Interviewer: The target is nitrogen regulatory protein P-II from Cyclobacteriaceae: MKFKIIMALVRPTITEKVLDAARKAGATGDVIISARGSGSSKSKSFFGLELQDQTEILMFLVEQHTVESIIEAIQKAGELNEPGMGIAFVLNVEKVAGLESQMEKFKEQARSKYL

The starting nanobody, numbered sequentially, is: DVQLQASGGGSVQAGGSLRLSCVASQNIDSFYVMGWYRQVPGSQRERVALISRRGTDYAGSVEGRFTISRDNAKNSIYLQMNNLKPEDSAVYYCRASDEDIYWGQGTQVTVSS

Co-folded model of the target and the binder:
């Protein structure tokens, strides 16, 4: 079973909507990291966000077959196609440890998407 | 169905102030986010300000001049617009979202030089 990390950089005002949409699309857990840009004040955007604003980084560990449905839900809920609203991207996970208690959930979701 | 009624628009001279109000037909705690957008004829709507339980957010063009707020008891949000400029002239729309997006009818703001 292969896993991916979905990273979504969003404005805090939309975080709750994005988290709930991701969960409804099959995400089983998330991590929220508070962040802000530290770049030049002349730059108005970075990764689709305005710098020097508070930003939240949402991380979702997901099974590889659930990635498309989850990132689509994130994009819609976060309105990431709108200027300044944020960006989402997917990272490969080379190795995972510490998931044994959650493996049945991931297997069930993978079977659901396969069918 | 969700209804949003925006009001408070009007005409002012540059440097003036206006306060927009938007009343929702239901408890505004039921929405993830509410806010104000504006549209000039021939252009798409642009974000002005957003408000949620997690904070506020402003477009750079209104930085330091506009303030969004909410009053849960009145099911309302407000936009205090100070130091208005002719380029702020537009139809201002109230917006709310849960899983769906809801729009008010809009209120005209006209700023003359």
């Amino acid at each position: 079973m292969k896993f991916k990390i979905i990273m979504a950089l969003v404005r805090p005002t939309i975080t709750e909507k994005v988290l709930d949409a991701a969960r409804k699309a099959g995400a089983t857990g998330d991590v929220i990291i508070s962040a802000r840009g530290s770049g030049s004040s002349k730059s108005k955007s970075f990764f689709g966000l305005e710098l020097q604003d508070q930003t939240e980084i949402l991380m979702f560990l997901v099974e590889q077959h659930t990635v498309e449905s989850i990132i689509e839900a994130i994009q819609k809920a976060g309105e990431l196609n709108e200027p300044g609203m944020g960006i989402a991207f997917v990272l490969n996970v080379e190795k995972v440890a510490g998931l044994e208690s959650q493996m049945e959930k991931f297997k069930e979701q993978a079977r659901s998407k396969y069918l | 169905d969700v209804q949003l009624q925006a009001s408070g628009g009007g005409s002012v001279q540059a440097g003036g102030s206006l306060r927009l109000s938007c009343v929702a037909s239901q408890n505004i705690d039921s929405f993830y986010v509410m806010g104000w957008y504006r549209q000039v004829p021939g252009s798409q709507r642009e974000r002005v300000a957003l408000i949620s339980r997690r904070g506020t957010d402003y477009a750079g063009s209104v930085e330091g001049r506009f303030t969004i707020s909410r009053d849960n008891a009145k099911n309302s949000i407000y936009l205090q617009m100070n130091n208005l400029k002719p380029e702020d002239s537009a139809v201002y729309y109230c917006r709310a979202s849960d899983e769906d997006i809801y729009w008010g009818q809009g209120t005209q703001v006209t700023v003359s030089s």

Designer: Every structure and binding outcome here is computed, not measured.

Interviewer: Is p.Tyr32Arg with p.Ser52Asn a predicted upgrade or downgrade?

Designer: A large downgrade. In CDR1, Tyr32 lies against the target's helical Glu16, Lys17 and Asp20, hydrogen-bonding to Asp20. In CDR2, Ser52 hydrogen-bonds to the backbone of target Thr13. The variant has no reliable pose, and either mutation could be responsible.

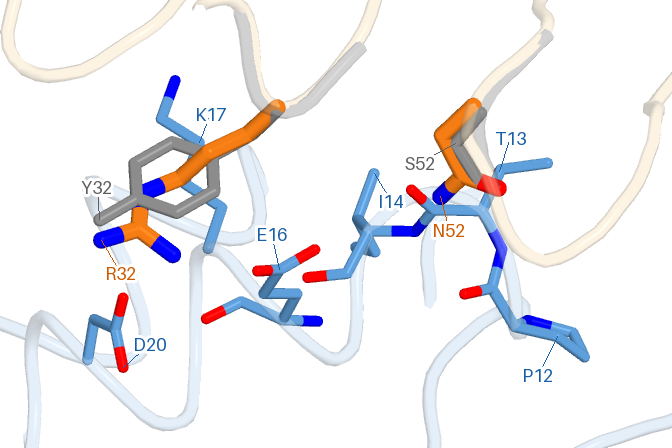
Mutations p.Tyr32Arg and p.Ser52Asn overlaid on the earlier pose near Thr13, Glu16, Lys17 and Asp20, with old side chains gray, new ones orange and target residues blue. Only one of the repeated predictions is pictured each time, with dashes for its possible hydrogen bonds; only those that persist from model to model count as bonds in the text.

Interviewer: Would dropping p.Ser52Asp with p.Gly55Val mean missing a better binder?

Designer: No, predicted binding declines sharply. Ser52 and Gly55 both sit by target Thr13, so added charge or bulk may fit poorly, but no dependable pose shows which.

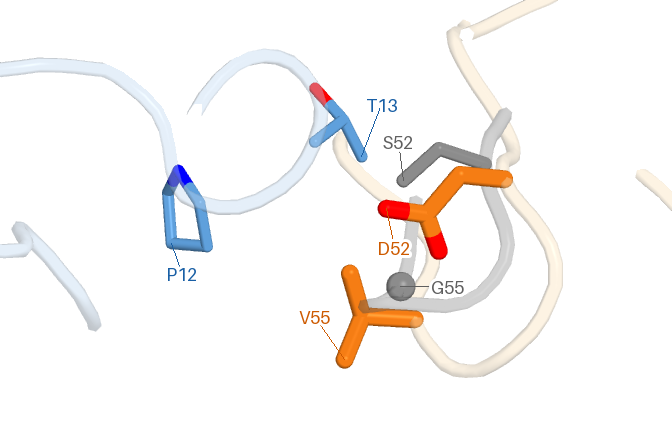
Mutations p.Ser52Asp and p.Gly55Val near target Pro12 and Thr13.

Interviewer: How does p.Asp98Thr compare with the baseline?

Designer: It outperforms it in predicted affinity and becomes the baseline. This CDR3 position only grazes target Lys17 before and after, so the contacts don't explain the gain.

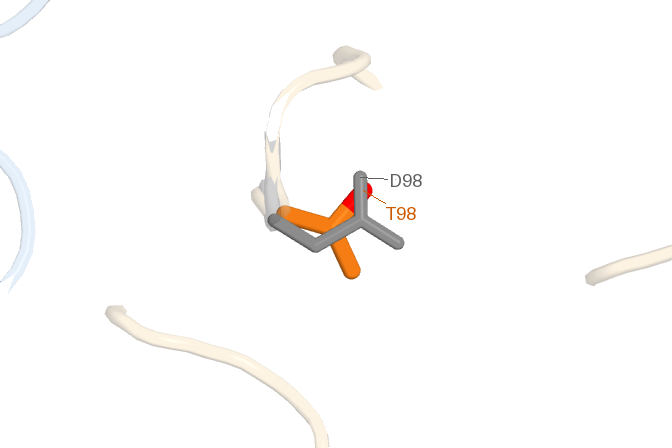
Mutation p.Asp98Thr, with no target residue close enough to draw.

Interviewer: Rank p.Tyr32Leu against the baseline.

Designer: The baseline is predicted to bind more strongly. Leucine still meets target Lys17 and Asp20 but loses the Glu16 contact and the hydrogen bond. Tyrosine's reach and hydroxyl probably suit this charged surface better.

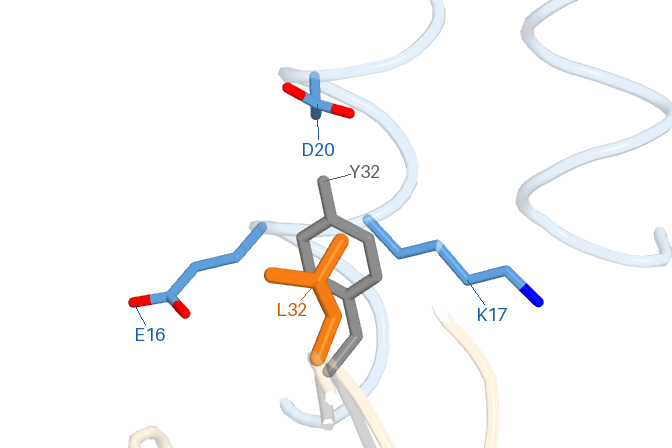
Mutation p.Tyr32Leu near target Glu16, Lys17 and Asp20.

Interviewer: Upgrade or downgrade for p.Tyr32Asp with p.Gly55Ser?

Designer: A large predicted downgrade, with no trustworthy pose. Aspartate removes the ring and puts negative charge near target Glu16 and Asp20. Repulsion is plausible, though the binder's Ser55 could contribute.

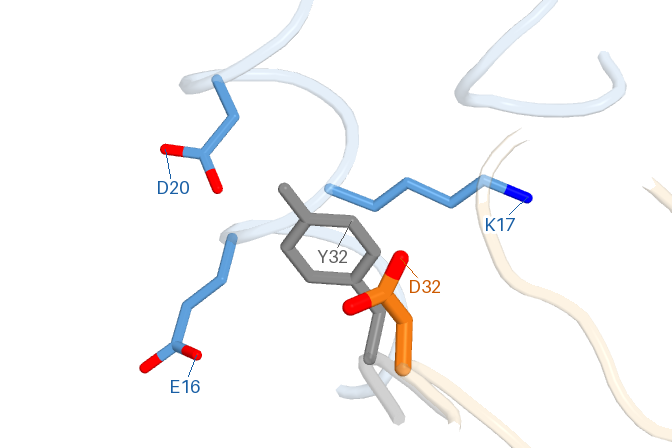
Mutation p.Tyr32Asp near target Glu16, Lys17 and Asp20.

Interviewer: Would I miss a better binder by dropping p.Glu99Leu?

Designer: No, modelled binding is about the same, so the baseline stays. This CDR3 residue trades a salt bridge with target Lys24 for packing against Ala21 and Lys24, apparently an even exchange.

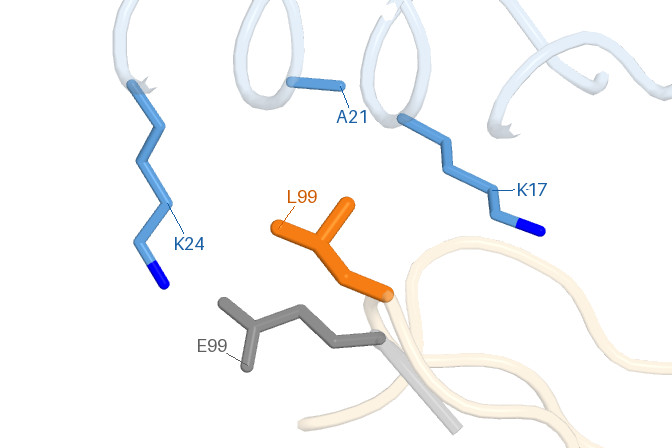
Mutation p.Glu99Leu near target Lys17, Ala21 and Lys24.

Interviewer: How does p.Leu50Met with p.Ser97Asp compare?

Designer: It beats the baseline in predicted affinity, and both mutations carry forward. In CDR2, Leu50 rests on target Thr13, while flexible methionine also reaches hydrophobic Ile14 and Met85. In CDR3, Asp97 turns serine's hydrogen bond with target Lys17 into a salt bridge. Either or both could help.

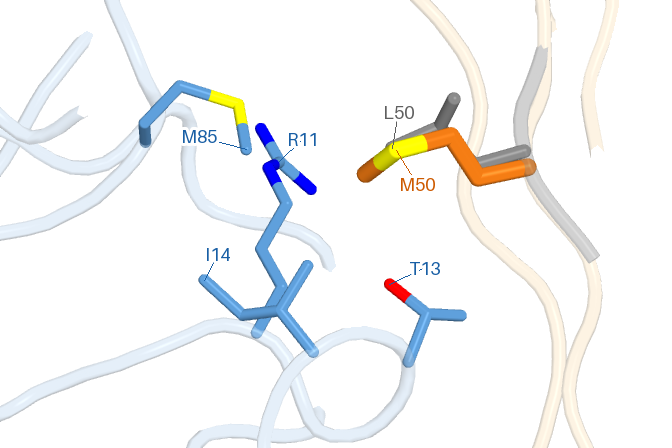
Mutation p.Leu50Met near target Thr13, Ile14 and Met85.

Interviewer: Which ranks higher, p.Asp57Glu with p.Arg95His or the baseline?

Designer: The baseline, by a wide predicted margin. In CDR2, Glu57 keeps aspartate's hydrogen bond to target Thr13 and pairs with Arg11. But shorter, mostly neutral His95 loses arginine's salt bridge to target Glu79, and the binder's Met50 loses its packing. I suspect those losses, though neither mutation is isolated.

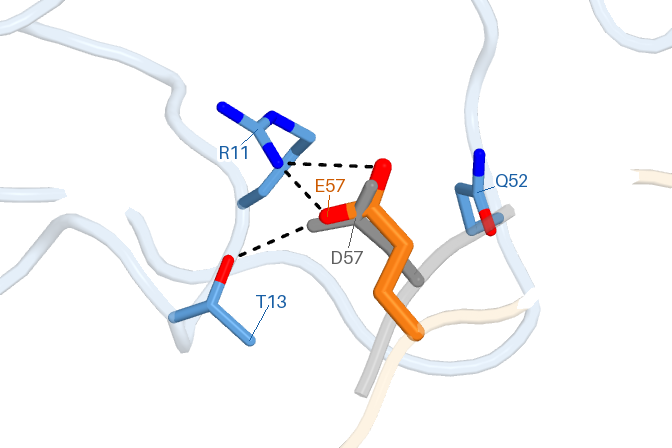
Mutation p.Asp57Glu near target Arg11, Thr13 and Gln52.

Interviewer: Is p.Asp97Leu an upgrade or a downgrade?

Designer: A predicted downgrade. Leucine packs against target Ile14 and Lys17 but gives up the Lys17 salt bridge, and the binder's Met50 slips off Ile14. Charge pairing seems more valuable here than hydrophobic contact.

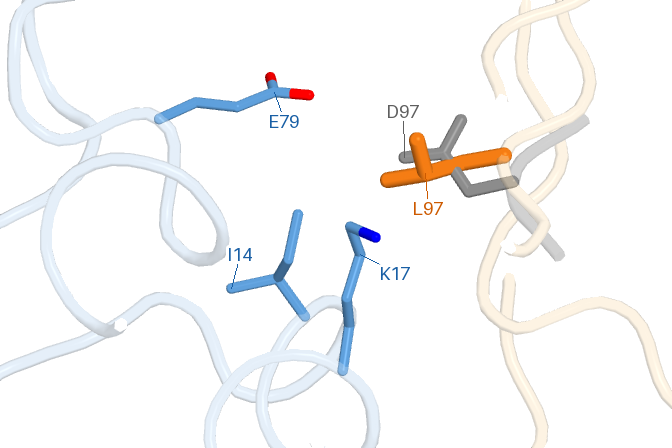
Mutation p.Asp97Leu near target Ile14, Lys17 and Glu79.

Interviewer: Suppose I drop p.Val33Ile with p.Glu99Leu. Do I miss a better binder?

Designer: Yes, it's predicted to bind better and becomes the baseline. In CDR1, Val33 only brushes target Thr13, whereas larger isoleucine settles against Ile14 and Lys17. Leu99 exchanges the target Lys24 salt bridge for contact with Ala21. That mutation alone changed little, which points toward Ile33, although the baseline was different then.

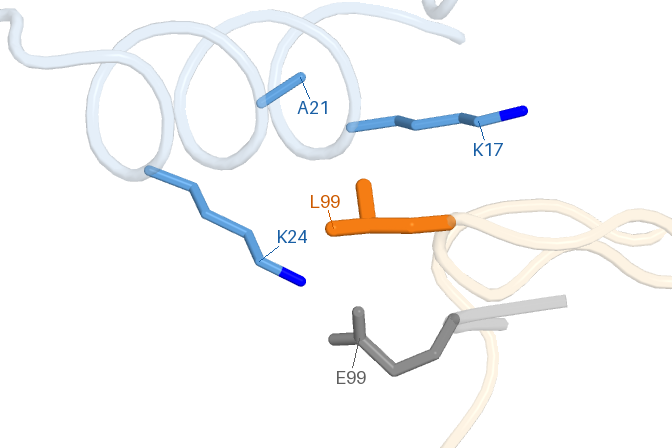
Mutation p.Glu99Leu near target Lys17, Ala21 and Lys24.

Interviewer: How does p.Ser52Gln with p.Thr98Glu compare in affinity?

Designer: It falls far short in the prediction, with no credible pose. Glutamine may be too long for serine's backbone bond to target Thr13. Glu98 also restores a negative charge whose removal helped, so the cause is ambiguous.

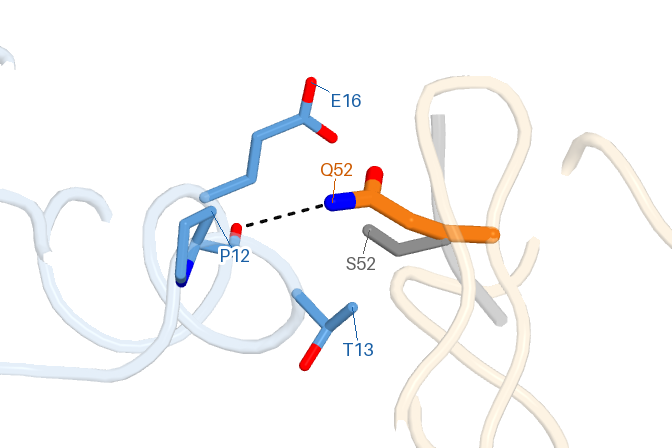
Mutation p.Ser52Gln near target Pro12, Thr13 and Glu16.

Interviewer: Rank p.Arg53Tyr with p.Arg95Tyr against the baseline.

Designer: The baseline is predicted to be much stronger. Arg53 in CDR2 pairs with target Glu16, and Arg95 in CDR3 with target Glu79. Neutral tyrosines can form neither salt bridge, which may explain why no convincing pose emerges.

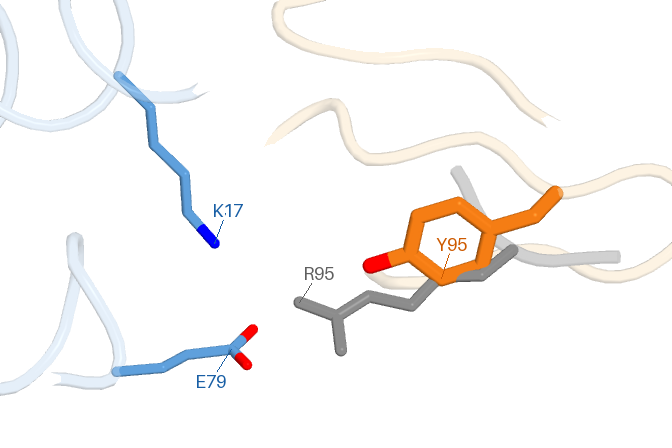
Mutation p.Arg95Tyr near target Lys17 and Glu79.

Interviewer: Upgrade or downgrade for p.Ser52Arg?

Designer: A large predicted downgrade. This mutation alone leaves the pose unresolved. Every larger replacement tried here accompanies a steep decline, suggesting that the snug spot against target Thr13 needs a small side chain.

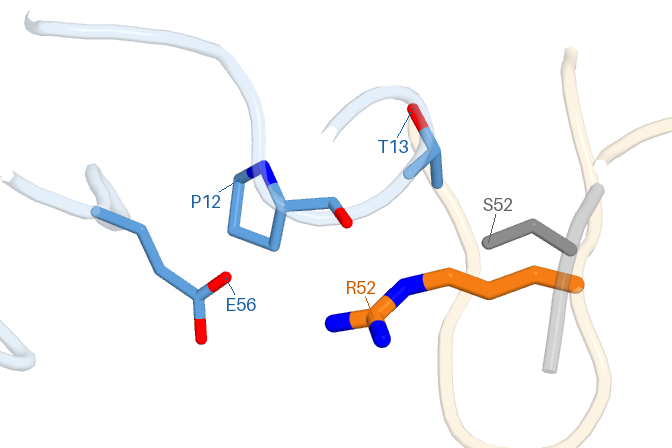
Mutation p.Ser52Arg near target Pro12, Thr13 and Glu56.

Interviewer: Would dropping p.Tyr32Phe with p.Arg95Leu cost me a better binder?

Designer: No, computed binding falls steeply. Phenylalanine keeps the ring's packing but cannot hydrogen-bond to target Asp20. Leu95 loses the target Glu79 bridge and makes no lasting contact. The binder's Ile33, Met50 and Leu99 also lose packing. Either missing polar anchor might loosen the interface.

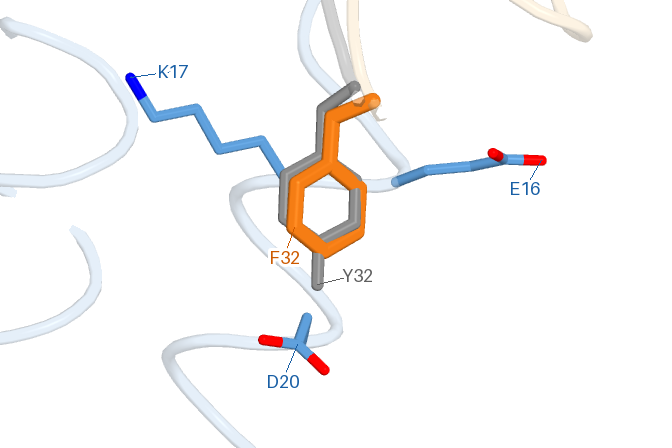
Mutation p.Tyr32Phe near target Glu16, Lys17 and Asp20.

Interviewer: Where does p.Met50Asn with p.Ile101Glu stand?

Designer: It falls short of the baseline's predicted affinity. Short, polar Asn50 gives up methionine's contact with target Ile14. In CDR3, Ile101 hardly meets the target, but glutamate brings like charge near its Glu79. The binder's Asp57 also loses a salt bridge with target Arg11. Any of these could contribute.

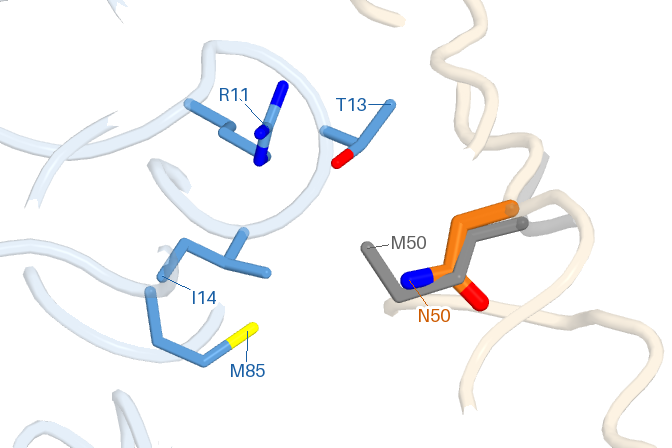
Mutation p.Met50Asn near target Thr13, Ile14 and Met85.

Interviewer: Which binds more strongly, p.Arg54Ser with p.Ile101Leu or the baseline?

Designer: Neither; they look equivalent in the prediction, so the baseline stays. Ser54 in CDR2 gives up arginine's packing on target Thr15 and Glu16 and its salt bridge with Glu56, while position 101 remains peripheral. Those arginine contacts may be dispensable, unless Leu101 compensates.

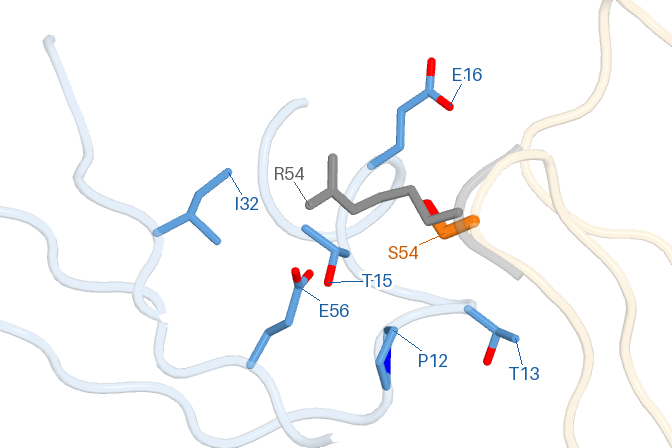
Mutation p.Arg54Ser near target Thr15, Glu16 and Glu56.

Interviewer: Which design is best overall?

Designer: The one carrying p.Val33Ile, p.Leu50Met, p.Ser97Asp, p.Asp98Thr and p.Glu99Leu. It has a confidently modelled interface and is predicted to bind far better than the start.

Its sequence is: DVQLQASGGGSVQAGGSLRLSCVASQNIDSFYIMGWYRQVPGSQRERVAMISRRGTDYAGSVEGRFTISRDNAKNSIYLQMNNLKPEDSAVYYCRADTLDIYWGQGTQVTVSS

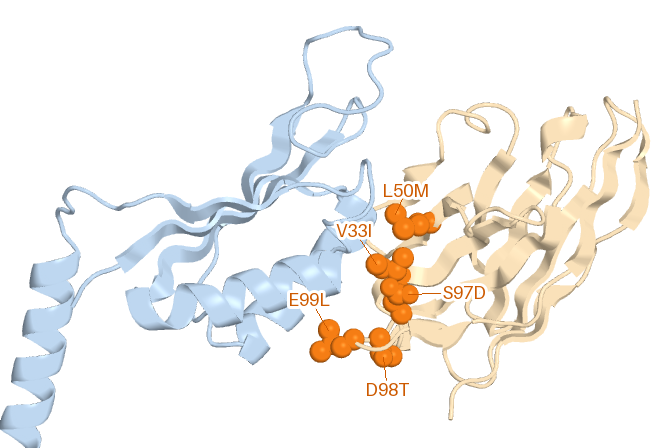
The final complex, with the target pale blue, the binder pale orange and side chains that differ from the start as orange spheres.

Interviewer: What does this target want from a binder?

Designer: The predictions favor polar anchors around a hydrophobic patch. Single mutations support small Ser52 against target Thr13, Tyr32 with its ring and hydroxyl at target Asp20, and acidic Asp97 at target Lys17. They also prefer threonine to aspartate at binder position 98, for unclear reasons.

Paired mutations give less certain support to hydrophobic Ile33 and Met50 over target Ile14, and to positive Arg95 facing target Glu79. The binder's Arg53 and Asp57 also meet opposite charges, at target Glu16 and Arg11. Binder positions 54 and 99 seem more forgiving.

The predictions argue against enlarging Ser52, replacing Tyr32, or removing the charge from Asp97 or Arg95, and possibly against an acid at binder position 101.